# A minibinder for a Streptomyces core-binding domain protein

The starting design is a helical minibinder of 91 residues. Its target is a Streptomyces core-binding (CB) domain-containing protein, possibly just one domain of it.

Target: MPYDRWHKSRPKDGESTCKEHGKVPTRDHGTGKRWQARWRNREDVQQTELFRTEVEARRHETKMRSGVDDGSYINPRAGEVRVSELALTWLKGHEHKNPRTYRRHKERILLHVVTTAVGKMRVKDVNASSLLDWLHDRRRLLESSTLRLVFDNLRAVFDLAVDDSLIPKNPCLAKSVQDAKPKR

Starting design: SKYNSKEFKKLKKEYDELIEKFKKKVKKSKLTKNQKEEIEDILKKMDDDDFEGQENVFKFLLKVYKDDKDLAEVLKKIIEVLEKIIKKVKQ

In silico complex, binder last:
């Protein structure tokens, strides 16, 4: 798991938390890149690299560890994660953005992903047919421009799944799904 | 605190009562089991501290269920009370 440079890993009881994150800050809070990826190379020497988001750092740790072992590693927990869980993780990665933008993402994910049939599926079980059913269902409720924004968010959630090695390919990129996605 | 005012507390109580009334009407409605479950999950997961976000949720539900007179009536009342709450909080 990546190291959070902005907050203490082992805070003492009663220490004040920061308002932005609800955690006990370090002196580095708000400076530079928050997340430190950590892994060991083939010589068993610890390596590090800094990233803005936890997701980027975790992806890099997974990539570097996989490149050490066999180069085609799929996380053993692949696909056990539900789409709703991954969508909420993706949303958390947008916390640092403009609050209005974050609120829009949160609302769209809640209404059209987390609480819907696709949100309850395991990530590994989602295929083109599932996404076409989801598009068909949502198209009855949403104008084309809004549905496209929701689709783009869902695609980004599955990009995260690929980045985390939960699945080998993003199912949103299937030709049938791309042909069916709403126009802007 | 504006959250402690007598006026806010009255509006919040009215809002909570309308939410419970809406839940009951959804349960007794002709909506499919999946539609009822989606609505209930939405209500459970909305951000309790974001009244503007809650208003957006109820406006969406009203748009979807506008043809169900019983649900639409309660949803309109919910939105009206939320607008008063949002004004009070912004003062």
């Amino acid at each position: 798991m990546p190291y959070d440079r902005w907050h203490k890993s082992r805070p003492k009881d009663g220490e004040s938390t920061c308002k932005e994150h609800g955690k006990v800050p370090t002196r580095d809070h708000g400076t530079g890149k928050r997340w430190q990826a950590r892994w060991r190379n083939r010589e068993d020497v610890q390596q590090t690299e800094l990233f803005r988001t936890e997701v980027e750092a975790r992806r890099h740790e997974t990539k570097m560890r996989s490149g050490v072992d066999d180069g085609s590693y799929i996380n053993p927990r692949a696909g056990e994660v539900r789409v709703s869980e991954l969508a909420l993780t993706w949303l958390k990665g947008h916390e640092h953005k403009n609050p209005r933008t974050y609120r829009r993402h949160k609302e769209r994910i809640l209404l059209h992903v987390v609480t819907t049939a696709v949100g309850k599926m395991r990530v590994k079980d989602v295929n083109a047919s599932s996404l076409l059913d989801w598009l068909h269902d949502r198209r009855r409720l949403l104008e084309s421009s809004t549905l496209r924004l929701v689709f783009d968010n869902l695609r980004a959630v599955f990009d995260l799944a690929v980045d985390d090695s939960l699945i080998p390919k993003n199912p949103c990129l299937a030709k049938s799904v791309q042909d069916a996605k709403p126009k802007r | 605190s504006k959250y402690n005012s007598k006026e806010f507390k009255k509006l919040k109580k009215e809002y909570d009562e309308l939410i419970e009334k809406f839940k009951k009407k959804v349960k007794k409605s002709k909506l499919t089991k999946n539609q009822k479950e989606e609505i209930e999950d939405i209500l459970k997961k909305m951000d309790d501290d974001d009244f503007e976000g809650q208003e957006n949720v109820f406006k969406f539900l009203l748009k979807v269920y506008k043809d169900d007179k019983d649900l639409a009536e309660v949803l309109k009342k919910i939105i009206e009370v939320l607008e008063k709450i949002i004004k009070k909080v912004k003062q």

The binder presents helix 2, helix 3 and the loop between them. Its I42, V57, F60 and V64 cover a largely hydrophobic patch formed by the target's L111, H112, T115 and L141. Around the edge, acidic binder residues meet the target's R103, K106 and R138.

All structures and binding effects here are model predictions, and experiments might show otherwise. Each mutant is built from and compared with the current lead, initially the starting design.

## Helices 2 and 3 around the hydrophobic patch

The binder's I42, in helix 2, rests against the target's L111 and T115. Is I42F affinity-enhancing, affinity-reducing or neutral?

Prediction: Strongly affinity-reducing. The mutant has no reliable placement on the target. Phenylalanine is also hydrophobic, so the bulk or shape of its ring is the likely problem.

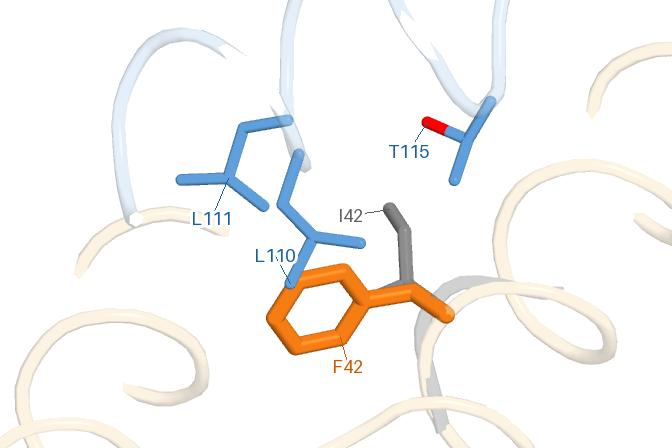
I42F overlaid on the lead's pose near L111 and T115, with the old side chain gray, the new one orange and target residues blue. Each close-up shows one of several predicted models, with close polar atoms joined by dashes; a bond that most other predictions lack is treated as absent in the text.

K63, in binder helix 3, only grazes the target's E143. Is K63R likely to gain or lose affinity?

Prediction: Likely to lose a great deal, with no convincing bound arrangement. Arginine keeps the positive charge, and the slight original contact does not explain the loss.

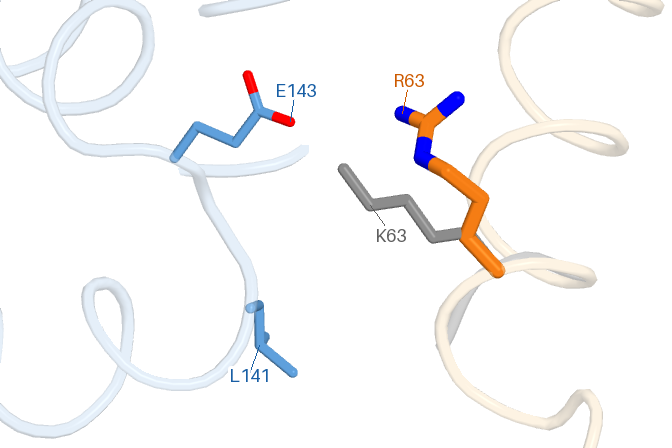
K63R overlaid on the lead's pose near the target's L141 and E143.

The binder's E38, in helix 2, forms a salt bridge with the target's R138, close to the like-charged D137. Its F60 lies against L111 and H112. Which way does binding move with E38H and F60S together?

Prediction: Sharply downward, and the docking becomes uncertain. A negative charge and a large hydrophobic ring disappear at once, so either could be responsible.

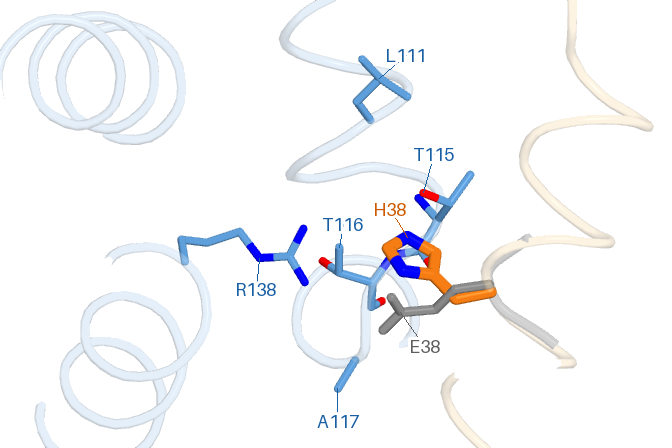
E38H overlaid on the lead's pose near the target's T115, T116 and R138.

The binder's D41 touches the target's T115, and I42 touches both T115 and L111. Does combining D41S with I42F affect binding?

Prediction: It seems to: binding weakens greatly, with no dependable pose. I42F does this alone, so little can be learned about the serine.

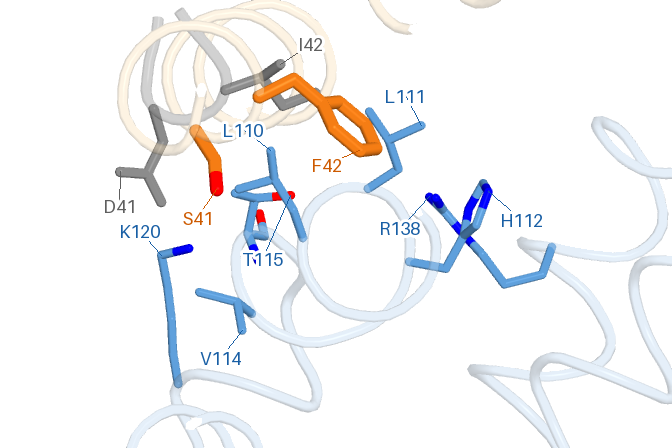
D41S and I42F overlaid on the lead's pose near the target's L111, T115 and K120.

## The connecting loop and helix 2

D50, in the binder's loop, forms salt bridges with the target's R103 and K106. Does D50M compromise binding relative to the current lead?

Prediction: No, it roughly matches it, and the lead stays. M50 merely brushes R103, and the binder's D47 also loses its bridge to K106. These charge pairs may contribute little because water competes for them.

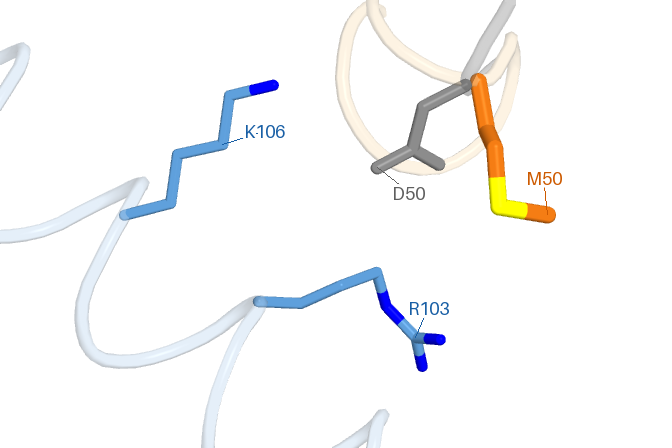
D50M beside the target's R103 and K106.

The binder's I42 contacts the target's L111 and T115, while D47 pairs with K106. What does I42A with D47N do to affinity?

Prediction: Lowers it greatly, leaving no trustworthy pose. The D47 bridge looked dispensable in the previous mutant, so suspicion falls on alanine leaving a gap, though neither mutation is tested alone.

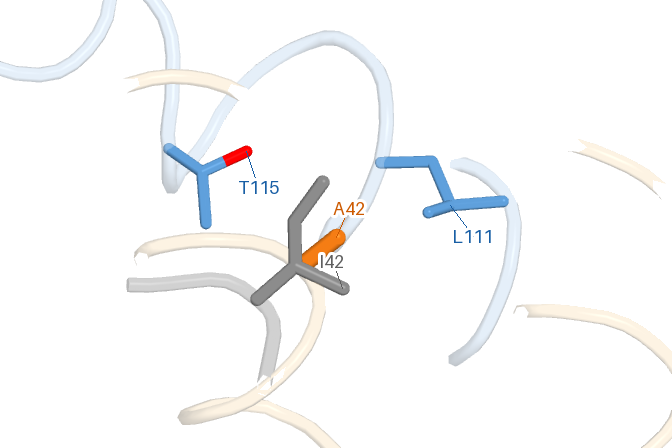
I42A overlaid on the lead's pose near the target's L111 and T115.

In binder helix 2, N34 has no steady target contact and K45 leans on the target's V114. Is N34Q with K45Y affinity-enhancing, affinity-reducing or neutral?

Prediction: Affinity-enhancing, and both mutations enter the current lead. Y45 covers the target's L110 as well as V114, Q34 skims A117, and the binder's D50 loses its bridge to K106. An aromatic ring plausibly suits this nonpolar surface better than lysine, but the credit belongs to the pair.

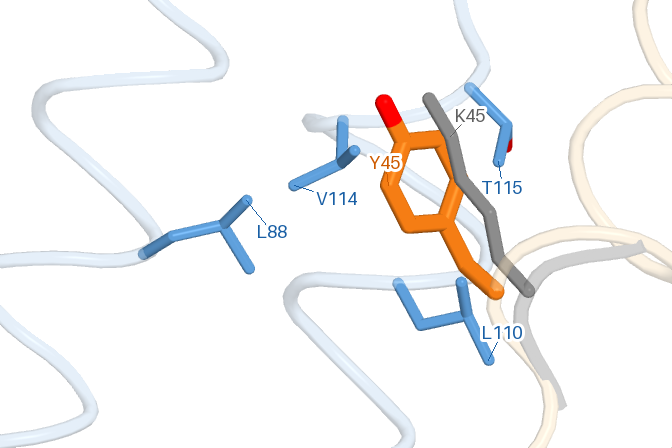
K45Y among the target's L88, L110, V114 and T115.

The binder's E38 now rests on the target's T116 while still bridging to R138 near D137. Is E38L likely to gain or lose affinity?

Prediction: Likely to lose heavily, with no reliable docking. Leucine removes any repulsion from D137, but the salt bridge it gives up probably matters more.

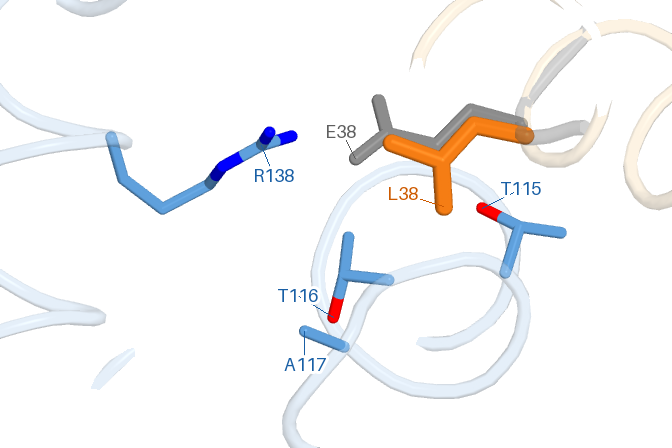
E38L overlaid on the lead's pose near the target's T116 and R138.

## Helix 3 and the charged rim

E37, in binder helix 2, just reaches the target's K120, and G53, in helix 3, just reaches E107. Which way does binding move with E37D and G53L?

Prediction: Upward, and both mutations are carried forward. D37 remains marginal, while L53 lies against the target's R103, K106 and E107. The binder's Y45 also gains contact with L88, and E52 settles against R103. Leucine probably fills space along the carbon stems of the charged side chains and steadies the helix, although its effect is not isolated.

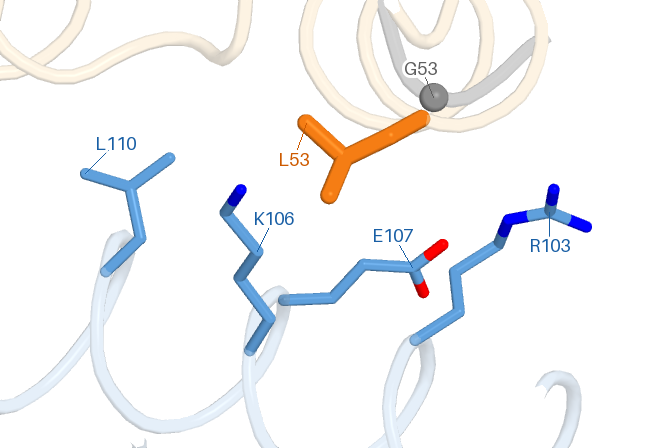
G53L among the target's R103, K106, E107 and L110.

N56, in binder helix 3, touches and hydrogen-bonds to the target's E107. Does N56D affect binding?

Prediction: It doesn't appear to, so N56 stays. D56 puts a like charge near E107, and the binder's Y45 loses L88. Meanwhile Q34 gains a hydrogen bond to the target's D137 and F60 reaches L142, which may offset those costs.

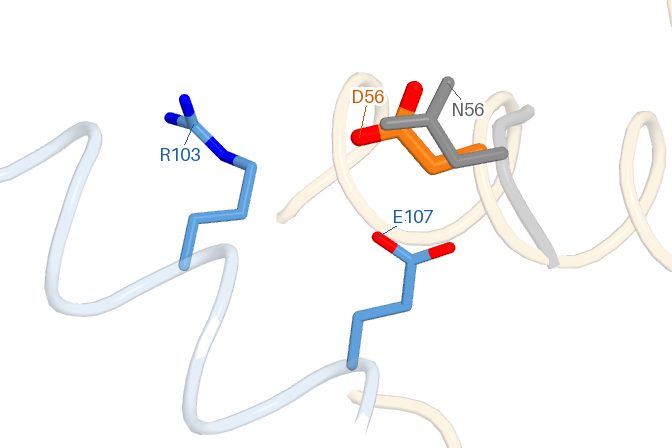
N56D near the target's R103 and E107.

The binder's D50 bridges to the target's R103, and L53 touches R103, K106 and E107. Does D50N with L53M compromise binding?

Prediction: Yes, it compromises it. N50 only grazes R103, M53 keeps just K106 and E107, and the binder's E52 no longer nestles against R103. Looser coverage of that arginine may be the cause. D50M was tolerated in an earlier lead, so the lost charge alone is a doubtful explanation.

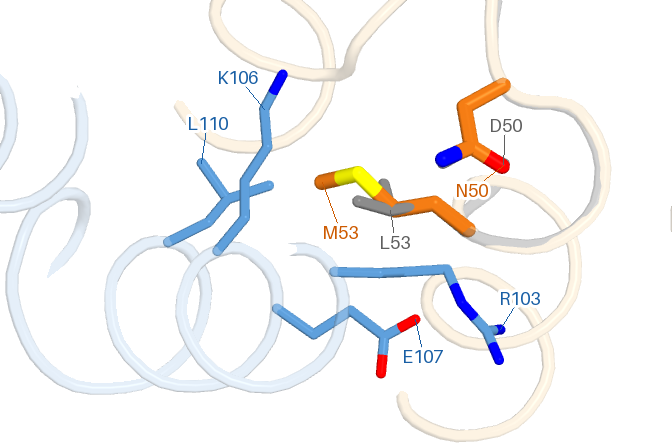
D50N and L53M near the target's R103, K106 and E107.

## Helix 2 and the rest of the helical bundle

The binder's E38 still touches the target's T116 and pairs with R138 beside D137. What does E38I do to affinity?

Prediction: Lowers it. I38 makes only a glancing contact with T115. As with histidine and leucine here, the likely cost is losing the negative charge that faces R138.

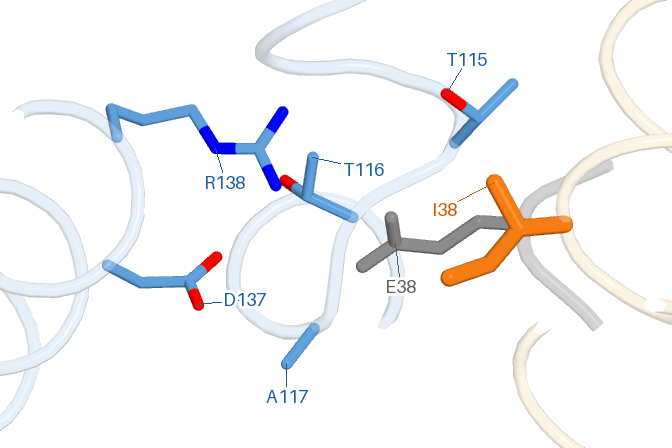
E38I near the target's T115, T116, D137 and R138.

The binder's D41 touches the target's T115 and now bridges to K120, while F60 spans L111, H112 and L141. Is D41T with F60S affinity-enhancing, affinity-reducing or neutral?

Prediction: Strongly affinity-reducing. T41 keeps only T115, and S60 trades the ring's contacts for a hydrogen bond to the target's E107. The binder's N56 loses its own bond to E107, and Y45 loses L110. Both mutants containing F60S fare very poorly, which suggests the ring matters, though each carries a second mutation.

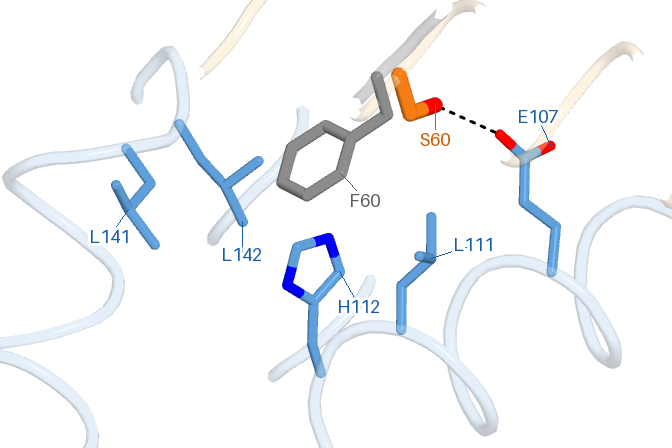
F60S among the target's E107, L111, H112, L141 and L142.

With the binder's D41 still meeting the target's T115 and K120, is D41S alone likely to gain or lose affinity?

Prediction: Likely to gain, and this mutant becomes the current lead. S41 keeps T115 but gives up the K120 bridge. The binder's Q34 gains a hydrogen bond to D137, and L53 loses R103. A small neutral side chain may let helix 2 settle better, but the contacts do not clearly explain the gain.

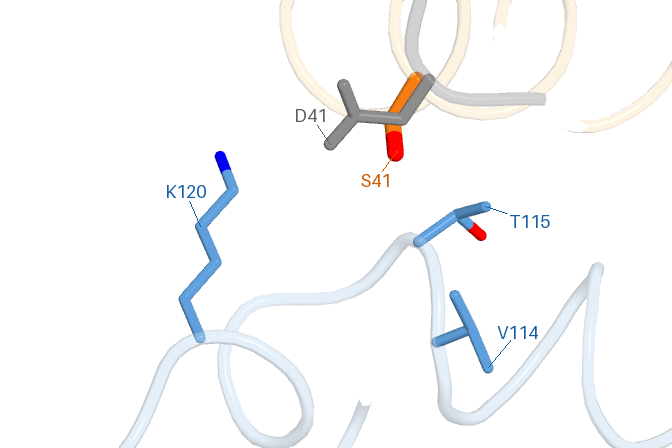
D41S near the target's V114, T115 and K120.

Y3, in a loop at the binder's N-terminus, has no steady target contact, and V57, in helix 3, sits against the target's L111. Which way does binding move with Y3R and V57I?

Prediction: No directional change, and neither mutation is kept. R3 makes no lasting contact, I57 still meets L111, and the binder's Y45 loses L110. Position 57 apparently has room for a slightly larger aliphatic side chain.

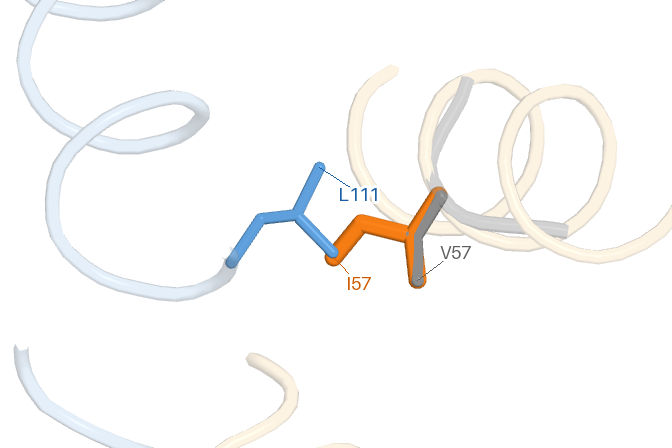
V57I beside the target's L111.

E83, in binder helix 4, has no steady contact with the target. Does E83K affect binding?

Prediction: It doesn't appear to, and the lead is unchanged. K83 is equally uninvolved, probably too distant for the charge reversal to matter.

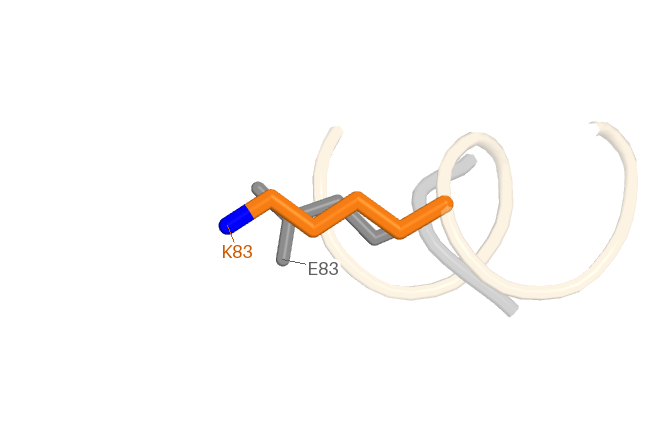
E83K, with no target residue close enough to be drawn.

## What the target wants

The best design carries N34Q, E37D, D41S, K45Y and G53L. It is predicted to bind far better than the starting design, with a confidently modelled interface.

Final design: SKYNSKEFKKLKKEYDELIEKFKKKVKKSKLTKQQKDEIESILKYMDDDDFELQENVFKFLLKVYKDDKDLAEVLKKIIEVLEKIIKKVKQ

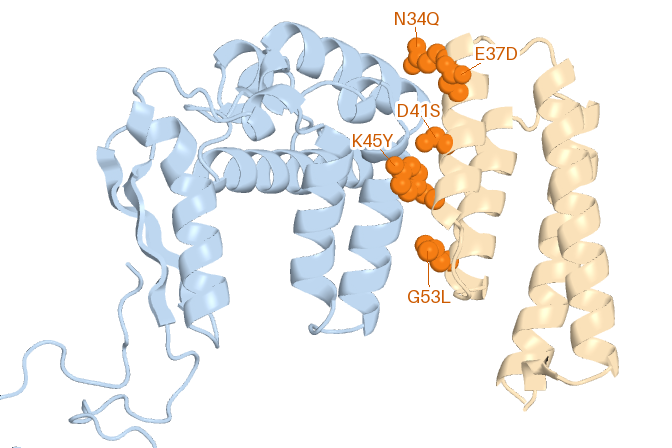
The final complex, with the target pale blue, the binder pale orange and side chains that differ from the start as orange spheres.

The predictions favor a closely fitted hydrophobic center. Binder position 42 suits isoleucine against the target's L111 and T115, position 57 takes valine or isoleucine against L111, and F60 spans L111, H112, L141 and L142, with V64 also on L141. They also favor extending that surface with tyrosine at 45, over the target's L88, L110 and V114, and leucine at 53, along K106 and E107, though each arrives with a partner mutation.

At the rim, the predictions favor glutamate at binder position 38, facing the target's R138, and a small neutral serine at 41, against T115. The binder's Q34 hydrogen-bonds to D137, N56 hydrogen-bonds to E107, and D50 and E52 pair with R103, but positions 50 and 56 each tolerate a substitution.

The predictions argue against an uncharged residue at 38, a much larger or smaller one at 42, serine at 60, D50N combined with L53M and, for reasons the contacts leave open, arginine at 63.